# Fitting a nanobody to a LuxR family regulator

How do you cover a greasy patch of protein without stranding the polar groups around it? This site on a LuxR family transcriptional regulator from Filimonas mixes leucines and threonines in loops, lysines on strands and acidic residues on a helical surface. Burying a leucine is usually favorable, but a charge or hydroxyl that loses its water needs a new partner.

The target sequence, which may be one domain of the protein: MEKALRKQLIEEAKNKKSVMGVLSLKNTLTGKQYIEGSLNTDALVNRIRFSLKNGLLKNEALQKDWQELGESCFVFEVVHIVKRDEKLYTNYSKEIQKATTAVIAQQIISNGLLYNEL

The starting binder, a nanobody: QVQLQESGGGLVQAGGSLRLSCTYSGQTSSINAMGWFRQAPGKERETVATINFLDGSTQYADAVKGRFTISRDNAKDTVYLEMNSLKPEDTAVYYCASGNLLSRSSDKINWGQGTQVTVSS

The predicted pose of the binder on its target:
Amino acid sequence: MEKALRKQLIEEAKNKKSVMGVLSLKNTLTGKQYIEGSLNTDALVNRIRFSLKNGLLKNEALQKDWQELGESCFVFEVVHIVKRDEKLYTNYSKEIQKATTAVIAQQIISNGLLYNEL
Amino acid sequence: QVQLQESGGGLVQAGGSLRLSCTYSGQTSSINAMGWFRQAPGKERETVATINFLDGSTQYADAVKGRFTISRDNAKDTVYLEMNSLKPEDTAVYYCASGNLLSRSSDKINWGQGTQVTVSS
């Protein structure tokens, strides 16, 4: 029974689908956003949050605002989903890169504020 | 520069209401959003509500949704926080803050000096 349960729990973890796509971390006071694509947006959220909480994020402007305004001022949101195509091998890293570039371009066109450099 | 002045704090019984005001002055054409923050003793500062000056959208902390309303009166250069159904947990110093549109590399946040809200049980 314990072996069968453990096997089932491992299978459920393996079958848990992560959302691929483009993540936004938005400063709700300023509207300023940090945009990043990922094959696993849940993991990306955890990594960014861990870095910010420990003062380790390389984006200095975002790190500074997080420390001044506090975590509750910021919202993580998946703003674009890249769907998995089971019929064909797809280079999802390329698809995510294209989606990320498109999201950033749309923000620039609409004069959106970005933490992203370049 | 932007100057912010809060008012309207005080002592109120649980279930009561208060309205906070934040008057902004100076180089106010660069303000893109304003918000209310609060800090209770021994706790980290937390966001209460924000209002975007460009599209009017608002954001609220879960703890205050349905009880608090942020609003703006452009004619008076004032942002309000209507606080209803107040709870002792709402006791804190309340700060207004403004965000600036003018620089991608500059995240100057302007803070008021704060106003005390005390909710007695």

Every structure and every shift in binding here comes from computation, not experiment. Residues are numbered sequentially along each chain, without an antibody numbering scheme. Mutations are always in the binder and are made on the working design, the best one so far.

1. Would D107A+I109Q strengthen the binder's grip on the target? No, the predicted grip is far weaker. In the starting binder's CDR3 loop, D107 forms a salt bridge with target K32, while I109 rests against target L29, E68 and L69. The mutations remove a charge and make a greasy contact polar, and no reliable binding arrangement emerges. Either could be responsible, and the start remains the working design.

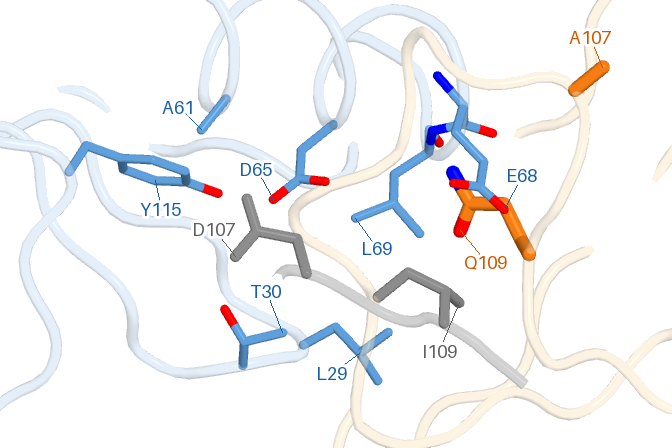
D107A+I109Q overlaid on the earlier pose near target L29, D65, E68 and L69, with old side chains gray, new ones orange and target residues blue. Only one of the repeated predictions is pictured each time, with dashes for its possible hydrogen bonds; the text follows the consensus of the predictions, so the two can differ.

2. If K108R were made, would binding suffer? No, it is predicted to hold roughly steady. Neither lysine nor arginine keeps a lasting contact with the target from this CDR3 position, and the positive charge is preserved. The working design keeps K108.

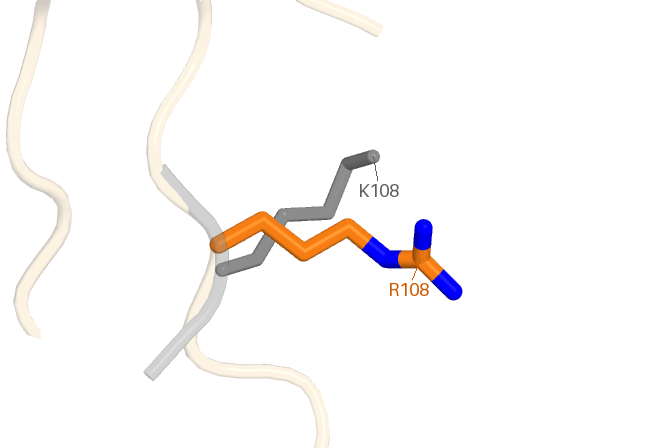
K108R, with no target residue near enough to draw.

3. Does A33G+D107F improve binding? Yes, the predicted gain is large, and this becomes the working design. F107 gives up the salt bridge but lies against target T30, K32 and L113, and it removes a negative charge from beside target D65. In CDR1, G33 only grazes target L29, where alanine had packed. Elsewhere, binder T50 gains a hydrogen bond to target T28, the binder's S105 backbone bonds to target K32, and binder Q59 reaches target V75. Less repulsion and more room may both help, but their effects cannot be separated.

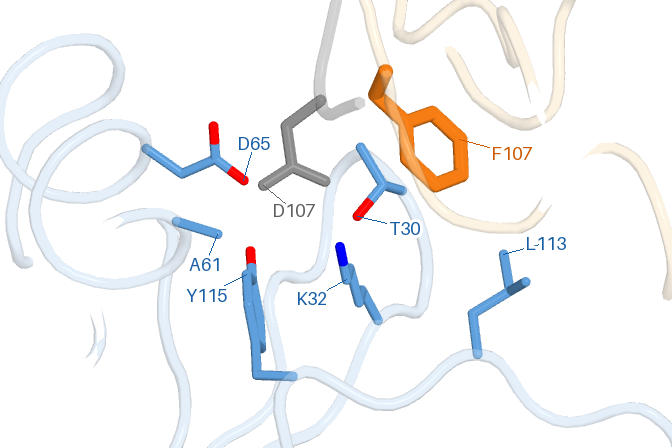
D107F among target T30, K32, D65 and L113.

4. Will the target be bound less tightly after F107Y? Yes, less tightly in the prediction, so F107 stays. Tyrosine still meets target T30 and L113 but loses target K32, and binder Q59 leaves target V75. The only addition is a hydroxyl, which suggests that extra polarity or length is unwelcome here.

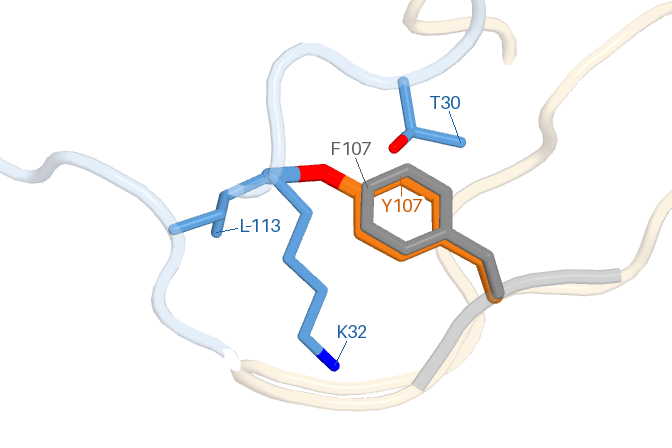
F107Y beside target T30, K32 and L113.

5. How would T50Y+S105D change the binder's engagement with the target? It greatly weakens predicted engagement, leaving no dependable model of the complex. In CDR2, T50 hydrogen-bonds to both the backbone and side chain of target T28, a close fit that tyrosine probably cannot copy. In CDR3, S105 bonds to target K32 through its backbone, so its contacts say little about the effect of aspartate.

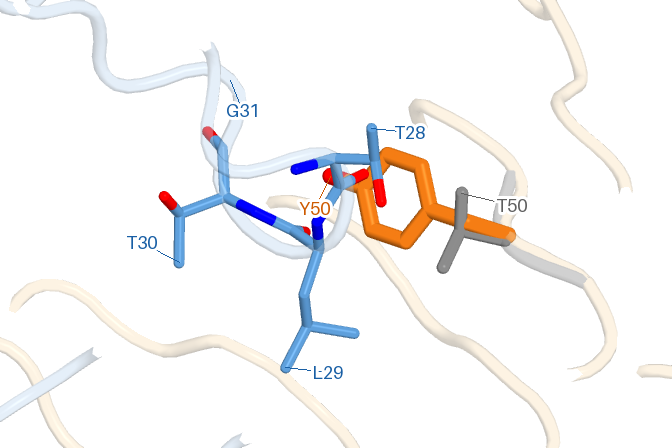
T50Y placed on the earlier pose, beside target T28, L29, T30 and G31.

6. Would T50N+G99Q strengthen the grip? No, the computed grip is much weaker. Binder N50 keeps the hydrogen bonds to target T28 and also meets target L29. In CDR3, Q99 presses on target L29 and T30, which glycine only brushed. Target L29 gains contact with binder F37 but loses binder I109, and binder Q59 slips off target V75. The added bulk may be pushing the interface out of register.

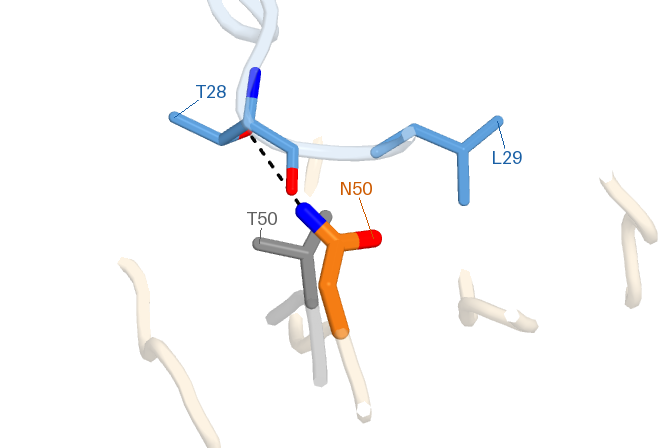
T50N next to target T28 and L29.

7. If G99N were made alone, would binding suffer? Yes, predicted binding suffers badly. Binder G99 lightly touches target L29 and T30, and with asparagine there the binder has no convincing placement. Glycine may leave necessary room for the target loop, or allow a backbone shape that CDR3 needs.

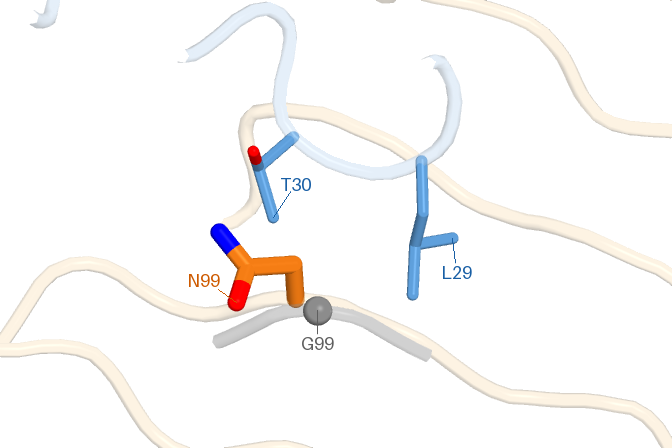
G99N near target L29 and T30.

8. Does N32T+A97S improve binding? Yes, predicted binding improves, and both mutations join the working design. In CDR1, N32 was only skimming target L29, T30 and L113, whereas T32 hydrogen-bonds to the backbone of target T30. At the base of CDR3, S97 settles against target L29, which alanine scarcely reached. These small adjustments seem to refine the fit, though neither is tested alone.

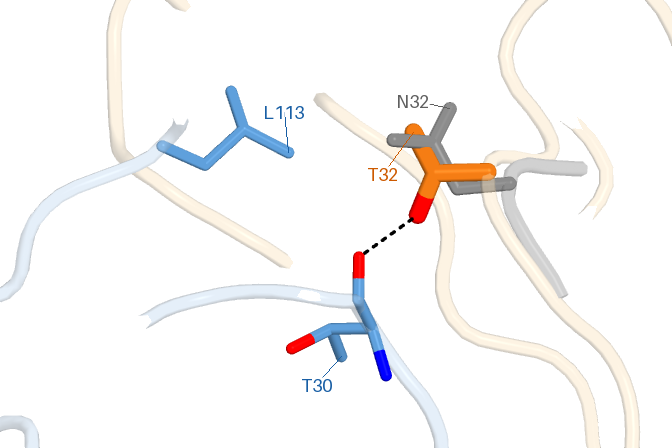
N32T beside target T30 and L113.

9. Will the target be bound less tightly after G33D+I109L? Yes, it is expected to be held far less tightly, and the modelled complex is unreliable. Aspartate puts a charge where binder G33 sits close to the greasy target L29. Leucine keeps position 109 hydrophobic but changes the shape offered to target L29, E68 and L69. Either could spoil the fit.

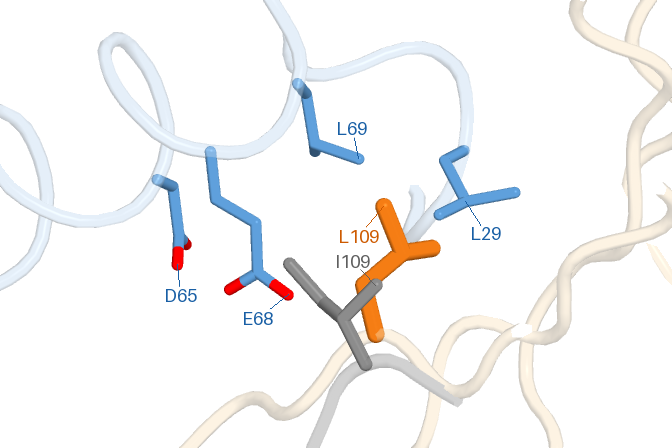
I109L superimposed on the earlier pose, with target L29, D65, E68 and L69.

10. How would G35V+N52W change engagement? It sharply weakens predicted engagement. G35 in CDR1 just reaches target L29, and N52 in CDR2 brushes target K26 and G31. With both enlarged, the binder finds no clear seat. A light contact evidently need not mean there is space to fill.

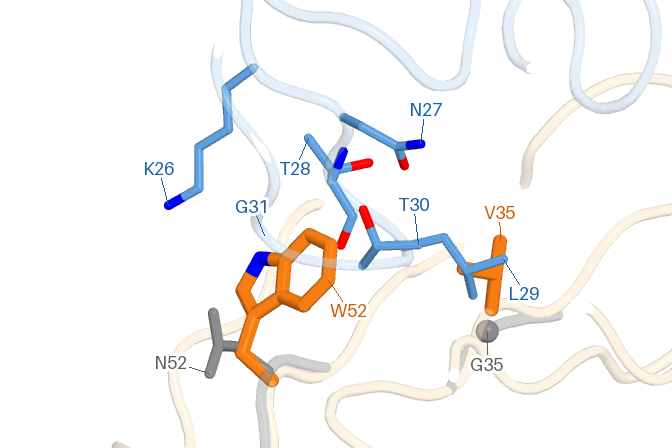
G35V+N52W overlaid on the earlier pose, along the target stretch from K26 to G31.

11. Would I109S strengthen the grip? No, it drastically weakens the predicted grip, and no trustworthy arrangement remains. Binder I109 spans target L29, E68 and L69, linking the loop to the helical surface. Serine is probably too short and polar for that job, and this single mutation shows that the position matters in its own right.

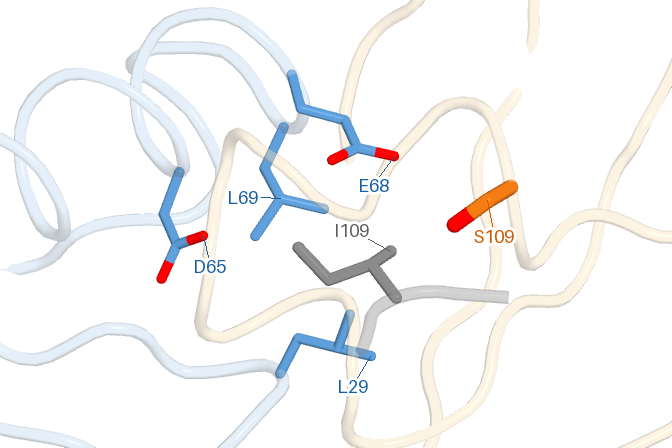
I109S set on the earlier pose, facing target L29, D65, E68 and L69.

12. If S98V+F107S were made, would binding suffer? Yes, the computed loss is large. CDR3 position 98 hardly touches target L29 before or after. S107, however, abandons the ring's contacts with target T30, K32 and L113 and merely grazes target E68. Binder R45 and S105 lose their hydrogen bonds to the target, and target L29 trades binder S97 for F37. Lost nonpolar contact at 107 is a plausible cause, although V98 may contribute.

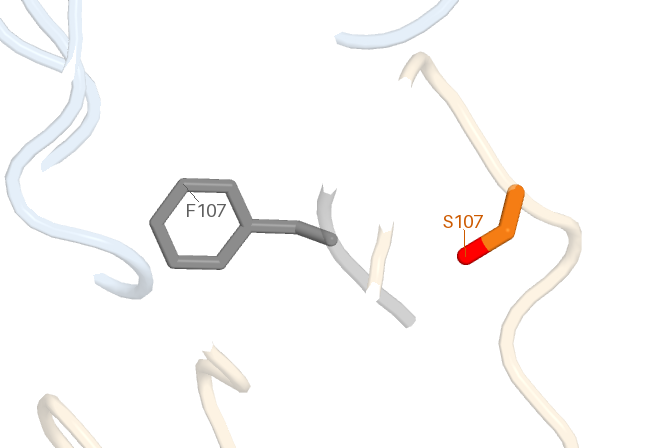
F107S with the old binder laid onto the new pose and no target residue close enough to show.

13. Does T32L+S97W improve binding? No, it makes predicted binding far worse, with no credible docked structure. Leucine lacks the hydroxyl that binder T32 can offer the backbone of target T30. Tryptophan brings a large ring system to where the small binder S97 already meets target L29. A lost hydrogen bond and crowding are both reasonable suspects.

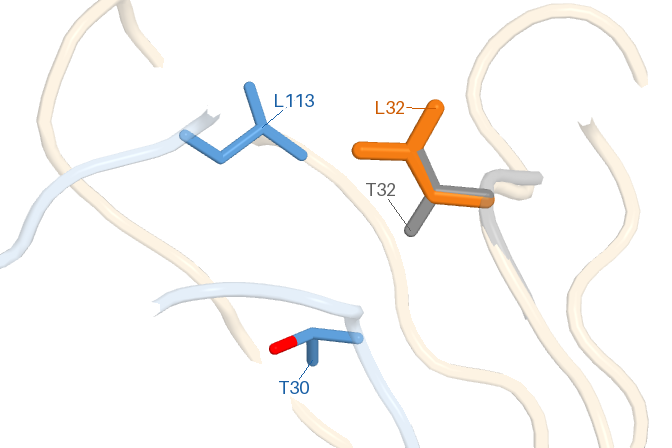
T32L mapped onto the earlier pose near target T30 and L113.

14. Will the target be bound less tightly after G33S+G99L? Yes, much less tightly by prediction, and the binder's position becomes uncertain. Both glycines lie at the edge of target L29, and binder G99 also borders target T30. The result fits the idea that this target loop needs clearance, without revealing whether serine at 33 would be tolerated alone.

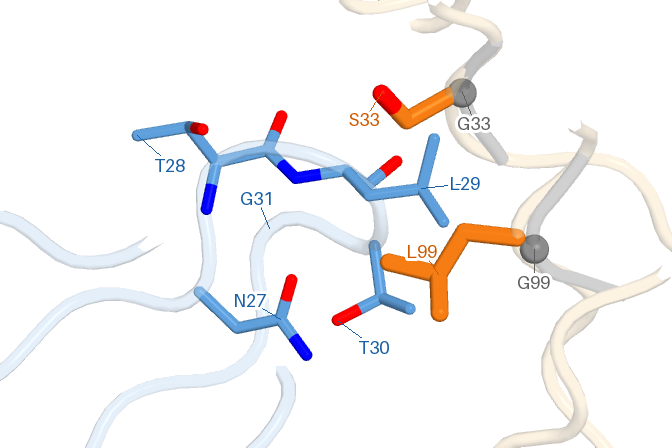
G33S+G99L overlaid on the earlier pose, around the target stretch from N27 to G31.

15. How would G35D+S105N change engagement? Modelled engagement falls steeply, and no well-defined complex appears. Asparagine could in principle keep the backbone hydrogen bond from binder S105 to target K32. Suspicion therefore leans toward binder D35, which adds bulk and charge beside target L29, but the pairing leaves this unproven.

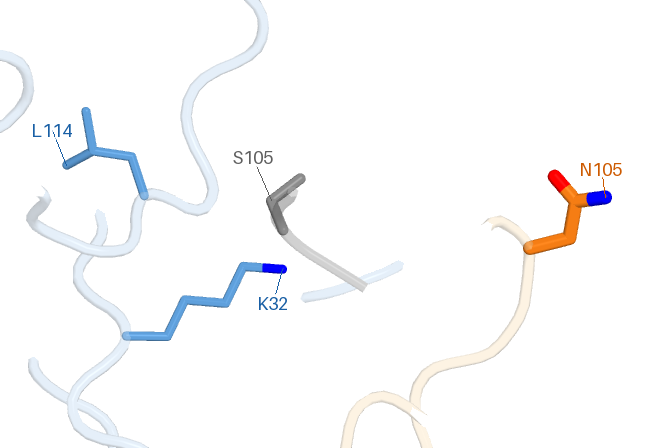
S105N placed on the earlier pose beside target K32 and L114.

16. Would G99K+F107T strengthen the grip? No, the expected grip is far weaker, and the new contacts cannot be read reliably. Lysine puts a long, charged chain where glycine skirted target L29 and T30. Threonine replaces the ring that covered target T30, K32 and L113. Given design 7, losing the glycine could be enough, so threonine's share is unclear.

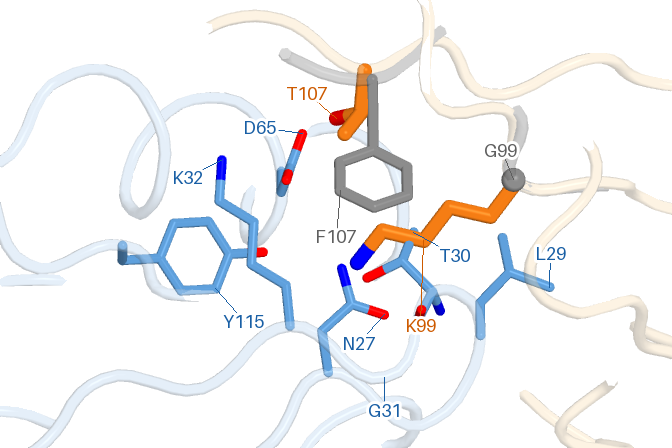
G99K+F107T superimposed on the earlier pose near target L29, T30, K32 and D65.

17. If L101A+F107Y were made, would binding suffer? Yes, binding is predicted to suffer. In CDR3, A101 loses leucine's faint contact with target L113. Y107 also leaves target L113, keeps target T30 and K32, and hydrogen-bonds to target D65 and Y115. The new bonds bring no net gain, perhaps because they only replace bonds to water.

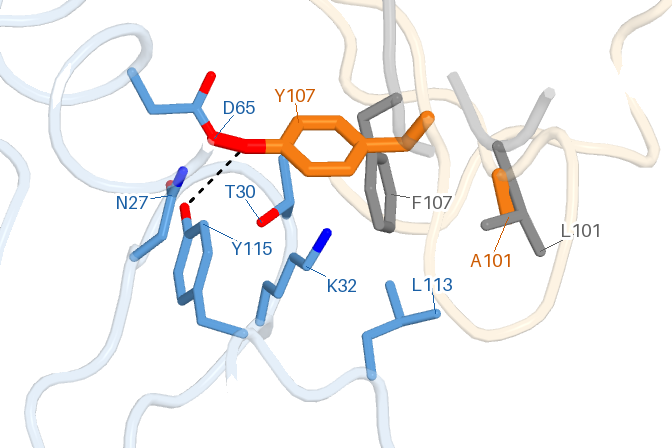
L101A+F107Y among target T30, K32, D65, L113 and Y115.

18. Does F107V improve binding? Yes, computed binding improves, and V107 enters the working design. Valine rests on target T30 alone, giving up the ring's contacts with target K32 and L113, so the contacts do not explain the gain. A compact nonpolar side chain may simply fit with less strain.

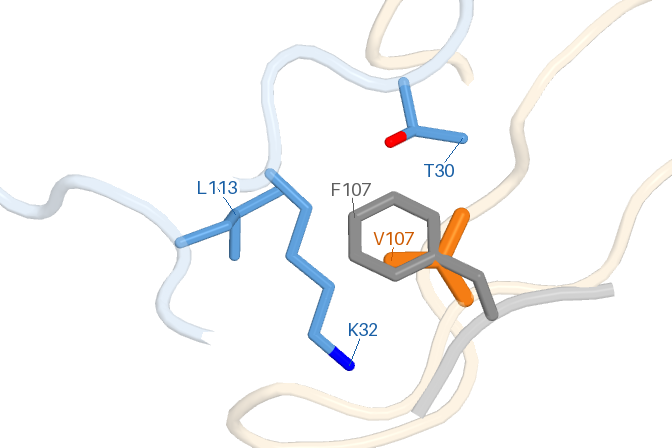
F107V with target T30, K32 and L113.

19. Will the target be bound less tightly after S97D+I109L? Yes, far less tightly in the prediction, with no settled binding geometry, so both mutations are dropped. Aspartate brings a charge to where binder S97 meets target L29, and leucine again reshapes the contact with target L29, E68 and L69. Both designs containing I109L also add an aspartate near target L29, so leucine's own effect remains unknown.

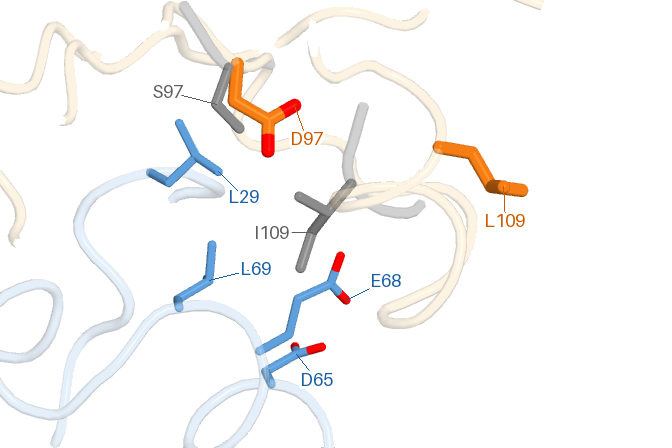
S97D+I109L overlaid on the earlier pose, with target L29, D65, E68 and L69.

The best overall is design 18, which carries N32T+A33G+A97S+D107V relative to the start. It is predicted to bind far better than the starting nanobody, and its interface is modelled with confidence.

Its sequence: QVQLQESGGGLVQAGGSLRLSCTYSGQTSSITGMGWFRQAPGKERETVATINFLDGSTQYADAVKGRFTISRDNAKDTVYLEMNSLKPEDTAVYYCSSGNLLSRSSVKINWGQGTQVTVSS

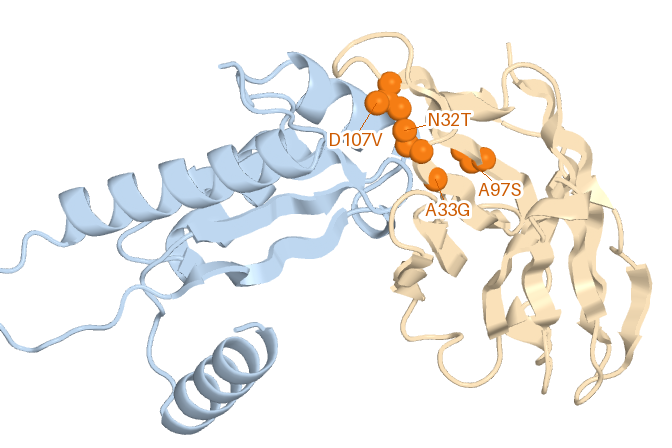
The whole final complex, with the target pale blue, the binder pale orange and the side chains that differ from the start as orange spheres.

The predictions favor a binder that makes room for the target's T28, L29 and T30 loop and holds it with modest side chains. Binder T50 hydrogen-bonds to target T28, binder T32 bonds to the backbone of target T30, and binder S97 lies against target L29. Glycines at binder positions 33, 35 and 99 appear to supply clearance, with the most direct evidence at 99.

In CDR3, they favor isoleucine at 109 to bridge target L29, E68 and L69, and a nonpolar residue at 107, where valine beats phenylalanine and phenylalanine beats tyrosine. Binder L101 meets target L113, and the binder's S105 backbone bonds to target K32. The nanobody's framework covers the helical surface: F37 rests on target L69 and C73, R45 and W111 hydrogen-bond to target E68, and T47 bonds to target S72 and C73. These framework positions are never mutated here, so their preferences are untested.

The predictions argue against adding bulk or charge around target L29 and against making binder positions 107 or 109 polar. They also caution against choosing a mutation just because it adds contacts, since fit seems to matter more at this site.